# Side-chain changes in a nanobody against ribosomal protein uS8c

The target is small ribosomal subunit protein uS8c from Spermatophyta.

Target sequence: MDTIANLITSIRNAYIVDKKIVRVTATRTNENIGRILLQEGFIKSIREHKDGQKSFLIFTLKYRKKKEKRITLKRISKPGRKIYSDFPNMPKVLGGMGIAIVSTSRGIMTDREARQKKIGGEILCYVW

Starting nanobody, numbered sequentially along the chain: AVQLQASGGGFVQPGGSLRLSCAASGFTFSTYIMGWFRQAPGKEREFVSAIWFTGGNIYYADSVKGRFTISRDNSKNTVYLQMNSLRAEDTATYYCAAAKQFSARMREERLYDYWGQGTQVTVSS

This is the structural model for those sequences.
Amino acid sequence: MDTIANLITSIRNAYIVDKKIVRVTATRTNENIGRILLQEGFIKSIREHKDGQKSFLIFTLKYRKKKEKRITLKRISKPGRKIYSDFPNMPKVLGGMGIAIVSTSRGIMTDREARQKKIGGEILCYVW
Amino acid sequence: AVQLQASGGGFVQPGGSLRLSCAASGFTFSTYIMGWFRQAPGKEREFVSAIWFTGGNIYYADSVKGRFTISRDNSKNTVYLQMNSLRAEDTATYYCAAAKQFSARMREERLYDYWGQGTQVTVSS
């Protein structure tokens, strides 16, 4: 099961129908991606909700002011085709206007954080 | 009734260590962000550290980074603060707090719904 693709699709679909919240499975990967989205200003808040034995994350989306384009998420690394980069070659998304979310030995972080820490990793997705 | 019971404070020499504990009851601990704040006499309460629902995401104030370690045990409904290399300026009443959601304002007191009574930490020779 591809939790990253499900997360991206859920966020994209919520924006398409102007929903304010997104509900996704509470996995460590989704929690860490959500944290980065929050820290970079793409979403407003995150909370956890338990429904019986299952846990979910609830993301509160930001709607950008005044006809700005909605955020775009593009999955890069896939289960059957993983994409890696070392820190010197870590790509900049839209010349730095967006971010790459990277899974490293020190955790999931942005391309900027990875370059600052001089570590490489698996490129999970781009966000712009 | 919600309760947050902080303990483990005391007197310690500069360079020493203390471990604070905060036991929670009356709410679903595992769905709350747990945080520590402190207040020195005559000063405003300030953010120290916070730990996410699962313990995987952790935040520290710059003044304590590298010296303090926050952790949680969801099976015991308890959050901890290990304080090493203590300094005189760490002297304060330490409060644990719980927040339902995480936002860009997690360092602000108003995000936190529940507060403990605090435990005194005094660092002096």

Every structure and every effect on binding described here comes from computation rather than experiment.

## Round 1: serine 30 to phenylalanine, phenylalanine 102 to proline

The binder's Ser30 grazes target Glu48 and Lys50. Its Phe102, in CDR3, rests against target Leu38 and shares a backbone hydrogen bond with Ile46. Is binding preserved after both changes?

Prediction: No, it is reduced.

No reliable pose emerges. Proline lacks a backbone NH and may disrupt the pairing with target Ile46, though either change could be responsible.

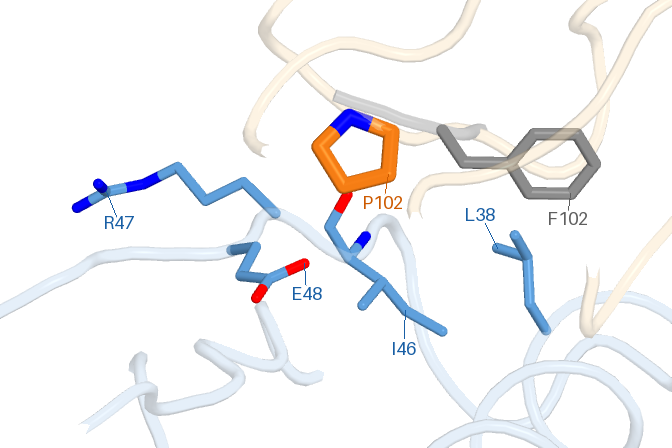
Phenylalanine 102 to proline, overlaid on the earlier pose near target Leu38, Ile46, Arg47 and Glu48, with the old side chain gray, the new orange and target residues blue. These views use one predicted model apiece and draw its polar contacts as dashes; only those that persist from model to model count as bonds in the text.

## Round 2: phenylalanine 102 to histidine

Now only the ring beside target Leu38 changes. How should the histidine variant rank against the current lead?

Prediction: Below the lead.

Its placement is uncertain, but polar histidine is plausibly a poorer partner for a nonpolar leucine.

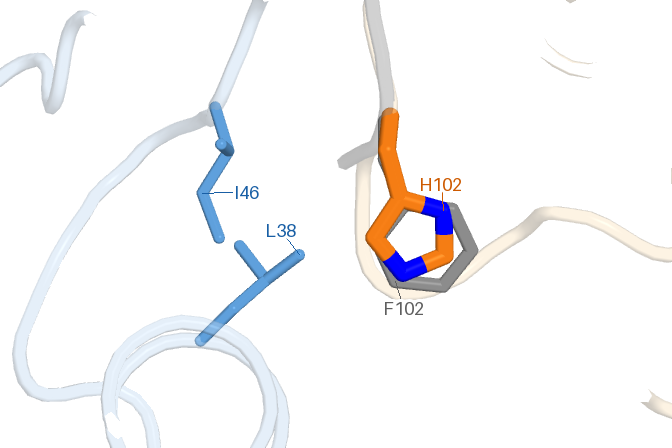
Phenylalanine 102 to histidine, beside target Leu38 and Ile46.

## Round 3: phenylalanine 53 to glycine, asparagine 57 to leucine

In the binder's CDR2, Phe53 lies against target Arg47 and Glu48, while Asn57 hydrogen-bonds to target Arg35. Does binding survive these replacements intact?

Prediction: No, it weakens.

The new contacts cannot be assigned with confidence. Glycine removes a packing surface and leucine's side chain cannot hydrogen-bond, so either loss may matter.

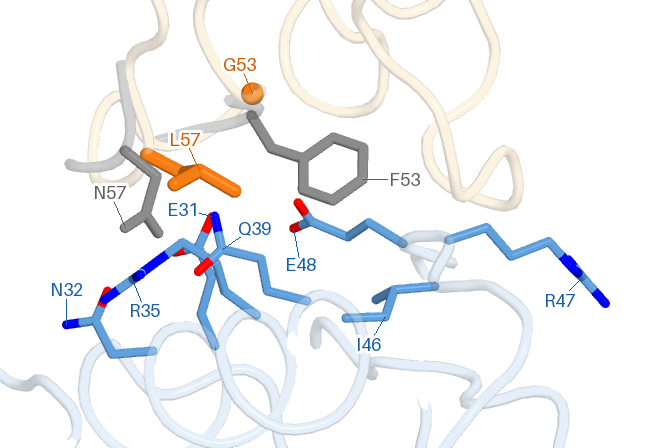
Phenylalanine 53 to glycine and asparagine 57 to leucine, overlaid on the earlier pose near target Arg35, Arg47 and Glu48.

## Round 4: serine 30 to glutamine, tryptophan 52 to aspartate

Binder Ser30 only skims the target, but Trp52 covers target Glu31, Arg35 and Ile46. Is this pair likely to hurt the interaction?

Prediction: Yes, it likely does, and the starting design remains the lead.

Without a dependable pose, we can only suspect the loss of the large ring, or a negative charge near target Glu31.

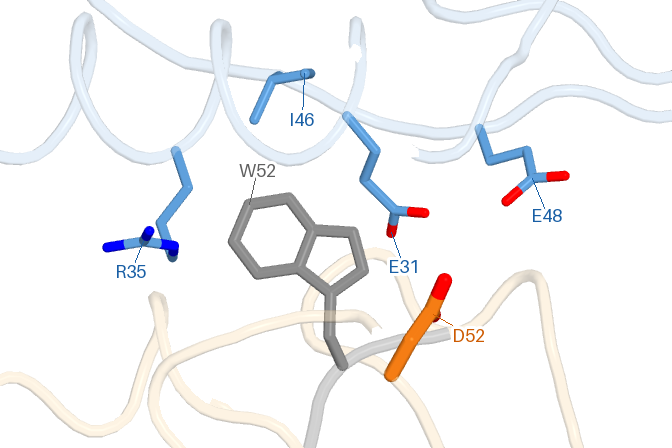
Tryptophan 52 to aspartate, among target Glu31, Arg35, Ile46 and Glu48.

## Round 5: phenylalanine 102 to valine

Return to binder Phe102, with its ring on target Leu38 and its backbone paired with Ile46. Is binding preserved with valine?

Prediction: Preserved and greatly improved. This becomes the current lead.

Val102 keeps both contacts, and binder Asn57 gains a hydrogen bond to target Glu31. Compact, beta-branched valine favors an extended backbone, which may suit pairing with the target's strand.

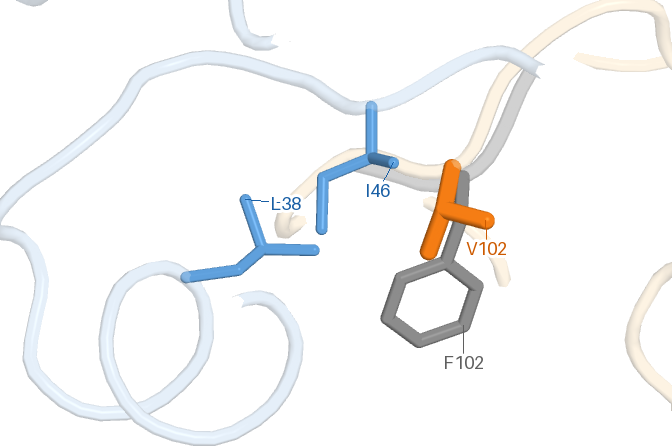
Phenylalanine 102 to valine, beside target Leu38 and Ile46.

## Round 6: tryptophan 52 to tyrosine, valine 102 to leucine

Binder Trp52 spans target Glu31, Arg35 and Ile46, and binder Val102 meets target Leu38. Where should these two conservative changes rank against the current lead?

Prediction: Far below it.

Leu102 retains valine's contacts and adds packing against target Ile46, but Tyr52 merely brushes target Glu31. The smaller ring is the likelier culprit, although neither change is tested alone.

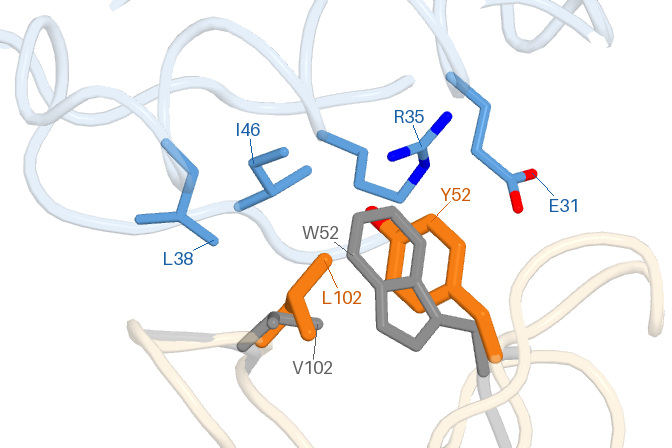
Tryptophan 52 to tyrosine and valine 102 to leucine, with target Glu31, Arg35, Leu38 and Ile46.

## Round 7: serine 30 to arginine, glutamine 101 to glutamate

In the current lead, Ser30 hydrogen-bonds to target Lys50, while Gln101 bonds to target Ser45 and leans on Arg47. Does binding survive two new charges?

Prediction: Yes, essentially intact. The lead stays.

Glu101 keeps the bond to target Ser45 and forms a salt bridge with Arg47. Arg30 bonds to target Ser55 but approaches the positive Lys50, and binder Asn57 loses a bond to target Asn32. Gains and losses may cancel.

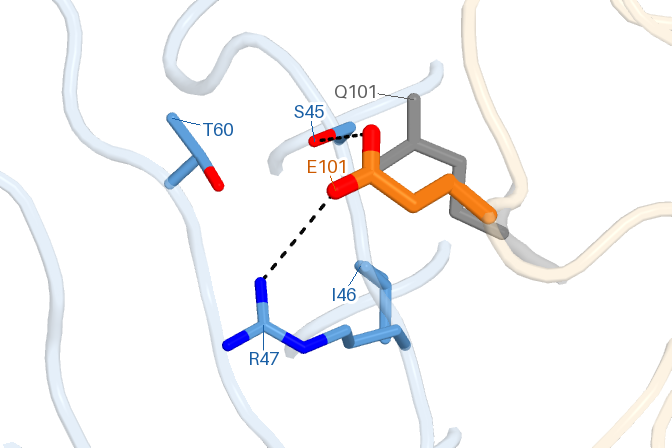
Glutamine 101 to glutamate, near target Ser45, Ile46 and Arg47.

## Round 8: glycine 56 to histidine, serine 103 to threonine

Binder Gly56 scarcely reaches target Glu31, and binder Ser103 skims target Leu38, Lys44 and Ser45. Would you expect enlarging both to hurt?

Prediction: No, it should actually help. Both changes are carried forward.

His56 settles against target Arg28, while Thr103 remains marginal. The added contact with the target's helix may explain the gain, but nearby packing also shifts and the changes come together.

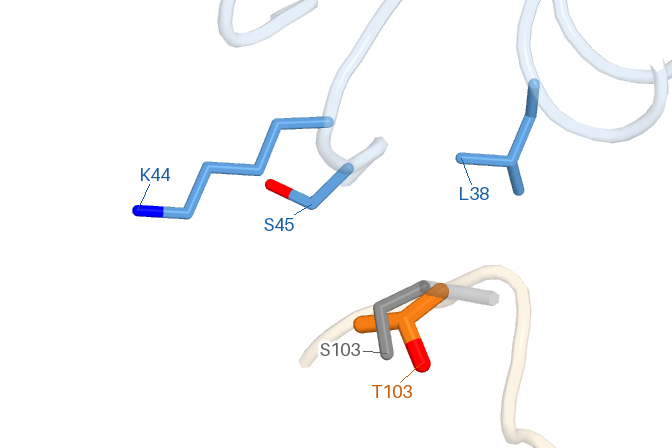
Serine 103 to threonine, near target Leu38, Lys44 and Ser45.

## Round 9: phenylalanine 53 to lysine, valine 102 to glycine

The lead's Phe53 covers target Arg47, Glu48 and Leu57, and its Val102 sits against target Leu38. Is binding preserved when both are replaced?

Prediction: No, it is sharply reduced.

No trustworthy pose results. Losing two nonpolar contacts is a plausible cause, and glycine may also loosen the paired backbone.

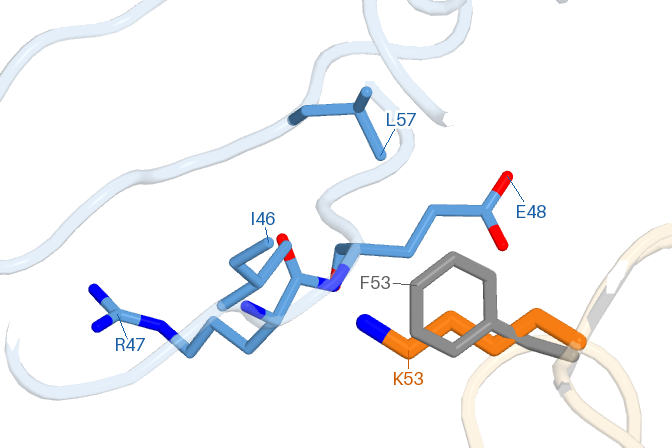
Phenylalanine 53 to lysine, overlaid on the earlier pose near target Ile46, Arg47, Glu48 and Leu57.

## Round 10: phenylalanine 53 to threonine, threonine 54 to leucine

Binder Phe53 lies across the target's strands, while its neighbor Thr54 hydrogen-bonds to target Glu31. How should this variant rank against the current lead?

Prediction: Far below the lead.

Thr53 bonds to target Glu48 but gives up Arg47 and Leu57, and Leu54 makes only glancing contacts. One new hydrogen bond apparently cannot repay these losses.

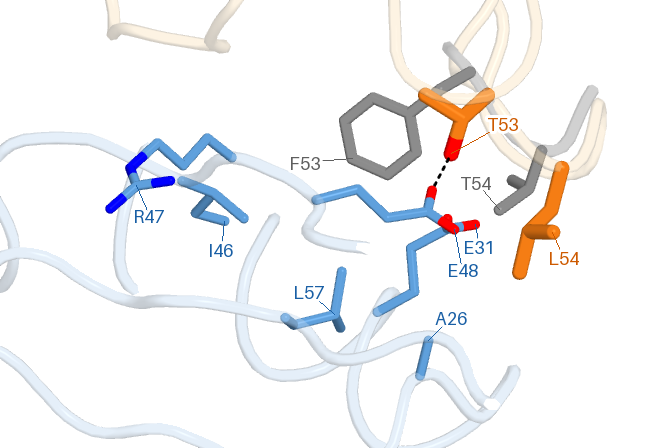
Phenylalanine 53 to threonine and threonine 54 to leucine, with target Glu31, Arg47, Glu48 and Leu57.

## Round 11: phenylalanine 53 to tyrosine, tyrosine 59 to valine

Binder Phe53, on target Arg47, Glu48 and Leu57, acquires a hydroxyl. Binder Tyr59, which just grazes target Arg35, shrinks. Does binding come through intact?

Prediction: No, it weakens greatly.

Tyr53 now meets target Gln39, and binder Thr54 loses its hold on target Glu31. This suggests the binder has shifted, though the contacts do not reveal which change moves it.

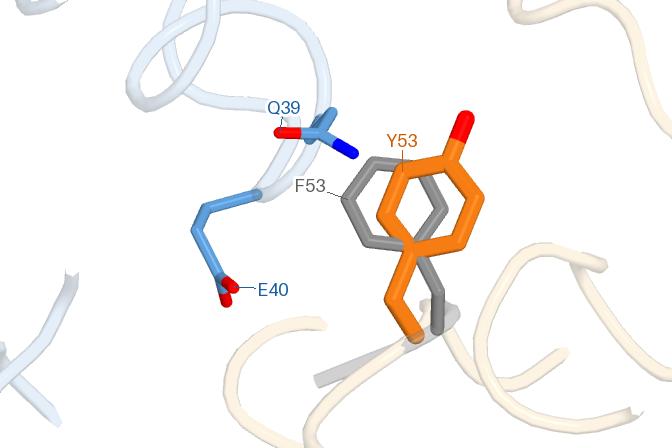
Phenylalanine 53 to tyrosine, with the old binder overlaid on the new pose near target Gln39 and Glu40.

## Round 12: phenylalanine 53 to tryptophan, threonine 54 to serine

Again, binder Phe53 touches target Arg47, Glu48 and Leu57, and binder Thr54 bonds to target Glu31. Could you say whether this pair is likely to hurt?

Prediction: No, it should help. The variant becomes the current lead.

Trp53 keeps that packing, adds target Ile46, and hydrogen-bonds to Glu31 and Glu48. Ser54 retains threonine's bond. The broader ring probably contributes, perhaps accommodated by its smaller neighbor, but their effects are not separated.

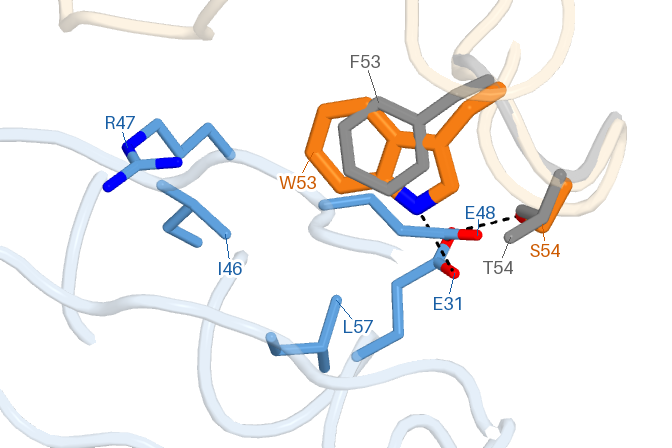
Phenylalanine 53 to tryptophan and threonine 54 to serine, with target Glu31, Ile46, Arg47, Glu48 and Leu57.

## Round 13: tryptophan 52 to isoleucine, serine 54 to arginine

Binder Trp52 and Ser54 both engage target Glu31, with the ring also covering target Arg35 and Ile46. Is binding preserved without them?

Prediction: No, it is greatly reduced.

Arg54 forms a salt bridge with target Glu48, but Ile52 hardly reaches the target, and binder Trp53 loses its hydrogen bonds. The charge pair seems a poor substitute.

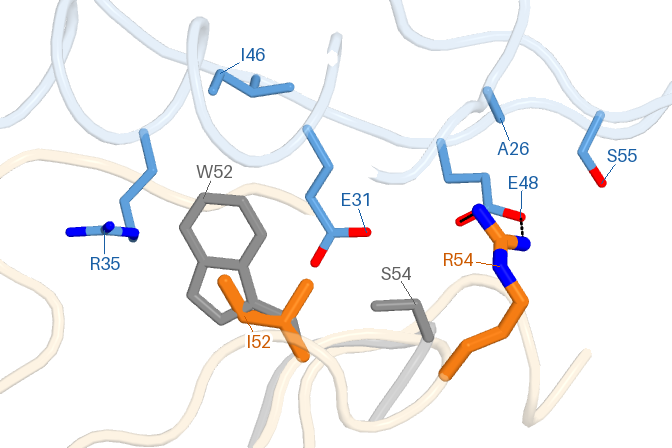
Tryptophan 52 to isoleucine and serine 54 to arginine, with target Glu31, Arg35, Ile46 and Glu48.

## Round 14: glutamate 109 to proline

Binder Glu109 belongs to CDR3 but makes no lasting target contact. Where should the proline variant rank?

Prediction: Level with the current lead, which is kept.

Pro109 also stays off the target, and the loop apparently tolerates its rigidity.

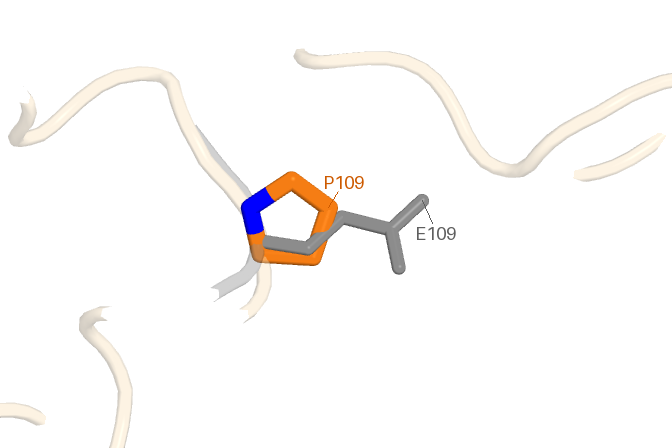
Glutamate 109 to proline, with no target residue close enough to draw.

## Round 15: histidine 56 to tyrosine, threonine 103 to arginine

Binder His56 rests on target Arg28, while binder Thr103 lightly touches target Leu38, Lys44 and Ser45. Does binding survive both changes?

Prediction: Yes, about intact. Neither is adopted.

Tyr56 contacts target Arg28 and Glu31, while Arg103 brings a like charge near target Lys44. These effects may offset each other, or both may be small.

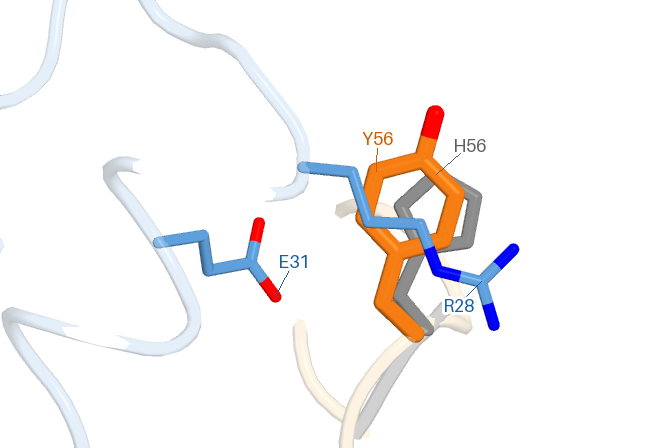
Histidine 56 to tyrosine, beside target Arg28 and Glu31.

## Round 16: valine 102 to tyrosine

Binder Val102 touches target Leu38 and pairs with the Ile46 backbone. Is tyrosine likely to hurt the interaction?

Prediction: Yes, it likely hurts a great deal.

Tyr102 keeps both contacts, yet binder Asn57 loses its bond to target Asn32. A bulky ring here may alter how the other loops sit, consistent with valine outranking phenylalanine.

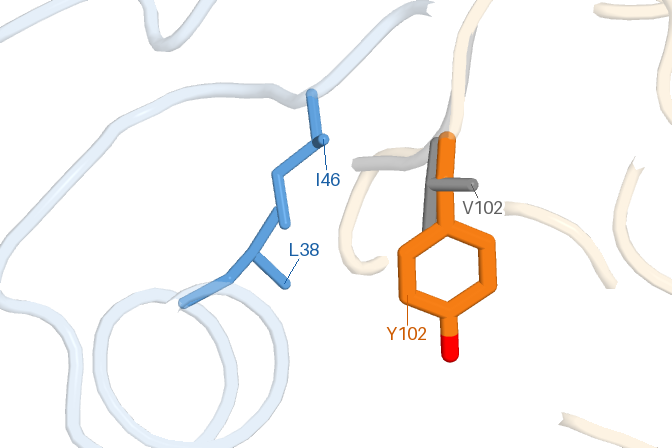
Valine 102 to tyrosine, beside target Leu38 and Ile46.

## Round 17: glutamine 101 to tryptophan

Binder Gln101 hydrogen-bonds to target Ser45 and lies along Arg47. Is binding preserved with tryptophan?

Prediction: Yes, essentially preserved. The lead is unchanged.

Trp101 trades the hydrogen bond for packing across target Ser45, Ile46 and Arg47, and binder Lys100 now presses against the similarly charged Arg47. The exchange appears roughly even.

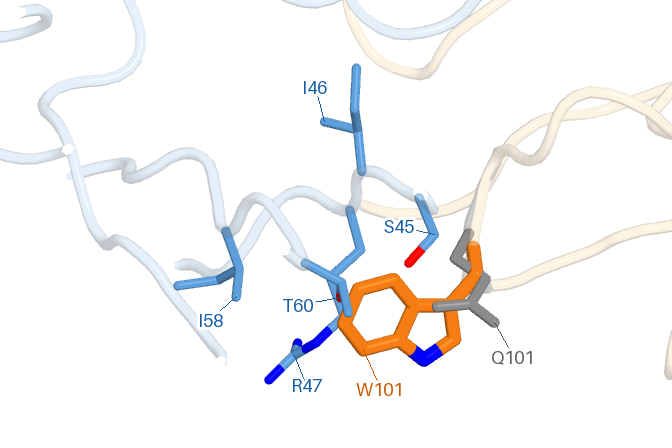
Glutamine 101 to tryptophan, near target Ser45, Ile46 and Arg47.

## What this target wants from a binder

The best design overall comes from round 12 and is predicted to bind far better than the start. It carries Trp53, Ser54, His56, Val102 and Thr103.

Final sequence: AVQLQASGGGFVQPGGSLRLSCAASGFTFSTYIMGWFRQAPGKEREFVSAIWWSGHNIYYADSVKGRFTISRDNSKNTVYLQMNSLRAEDTATYYCAAAKQVTARMREERLYDYWGQGTQVTVSS

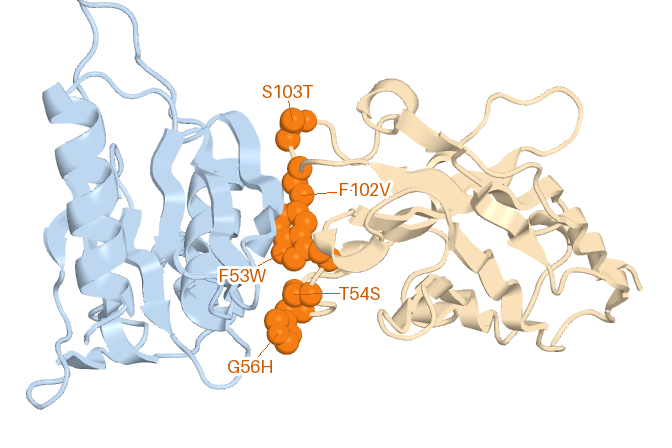
The final complex, with the target pale blue, the binder pale orange and side chains that differ from the start as orange spheres.

The predictions favor a CDR2 that bridges the target's helix and strands with broad aromatic rings: Trp52 over target Glu31, Arg35 and Ile46, and Trp53 over target Ile46, Arg47, Glu48 and Leu57. Around these they favor a small hydroxyl side chain at binder position 54 for target Glu31, a ring at 56 for target Arg28, and asparagine at 57 to hydrogen-bond with target Glu31, Asn32 and Arg35. These preferences are inferred from paired changes.

The clearest single preference is for compact, nonpolar valine at binder position 102, touching target Leu38 while its backbone pairs with Ile46. Binder position 101 is more permissive, and 30, 103 and 109 appear tolerant of some change.

The predictions argue against shrinking the binder's rings at 52 and 53, enlarging 54, or placing an aromatic ring at 102, and probably proline or glycine there too. A new salt bridge is no guarantee of better predicted binding, especially when packing or hydrogen bonds are lost alongside it.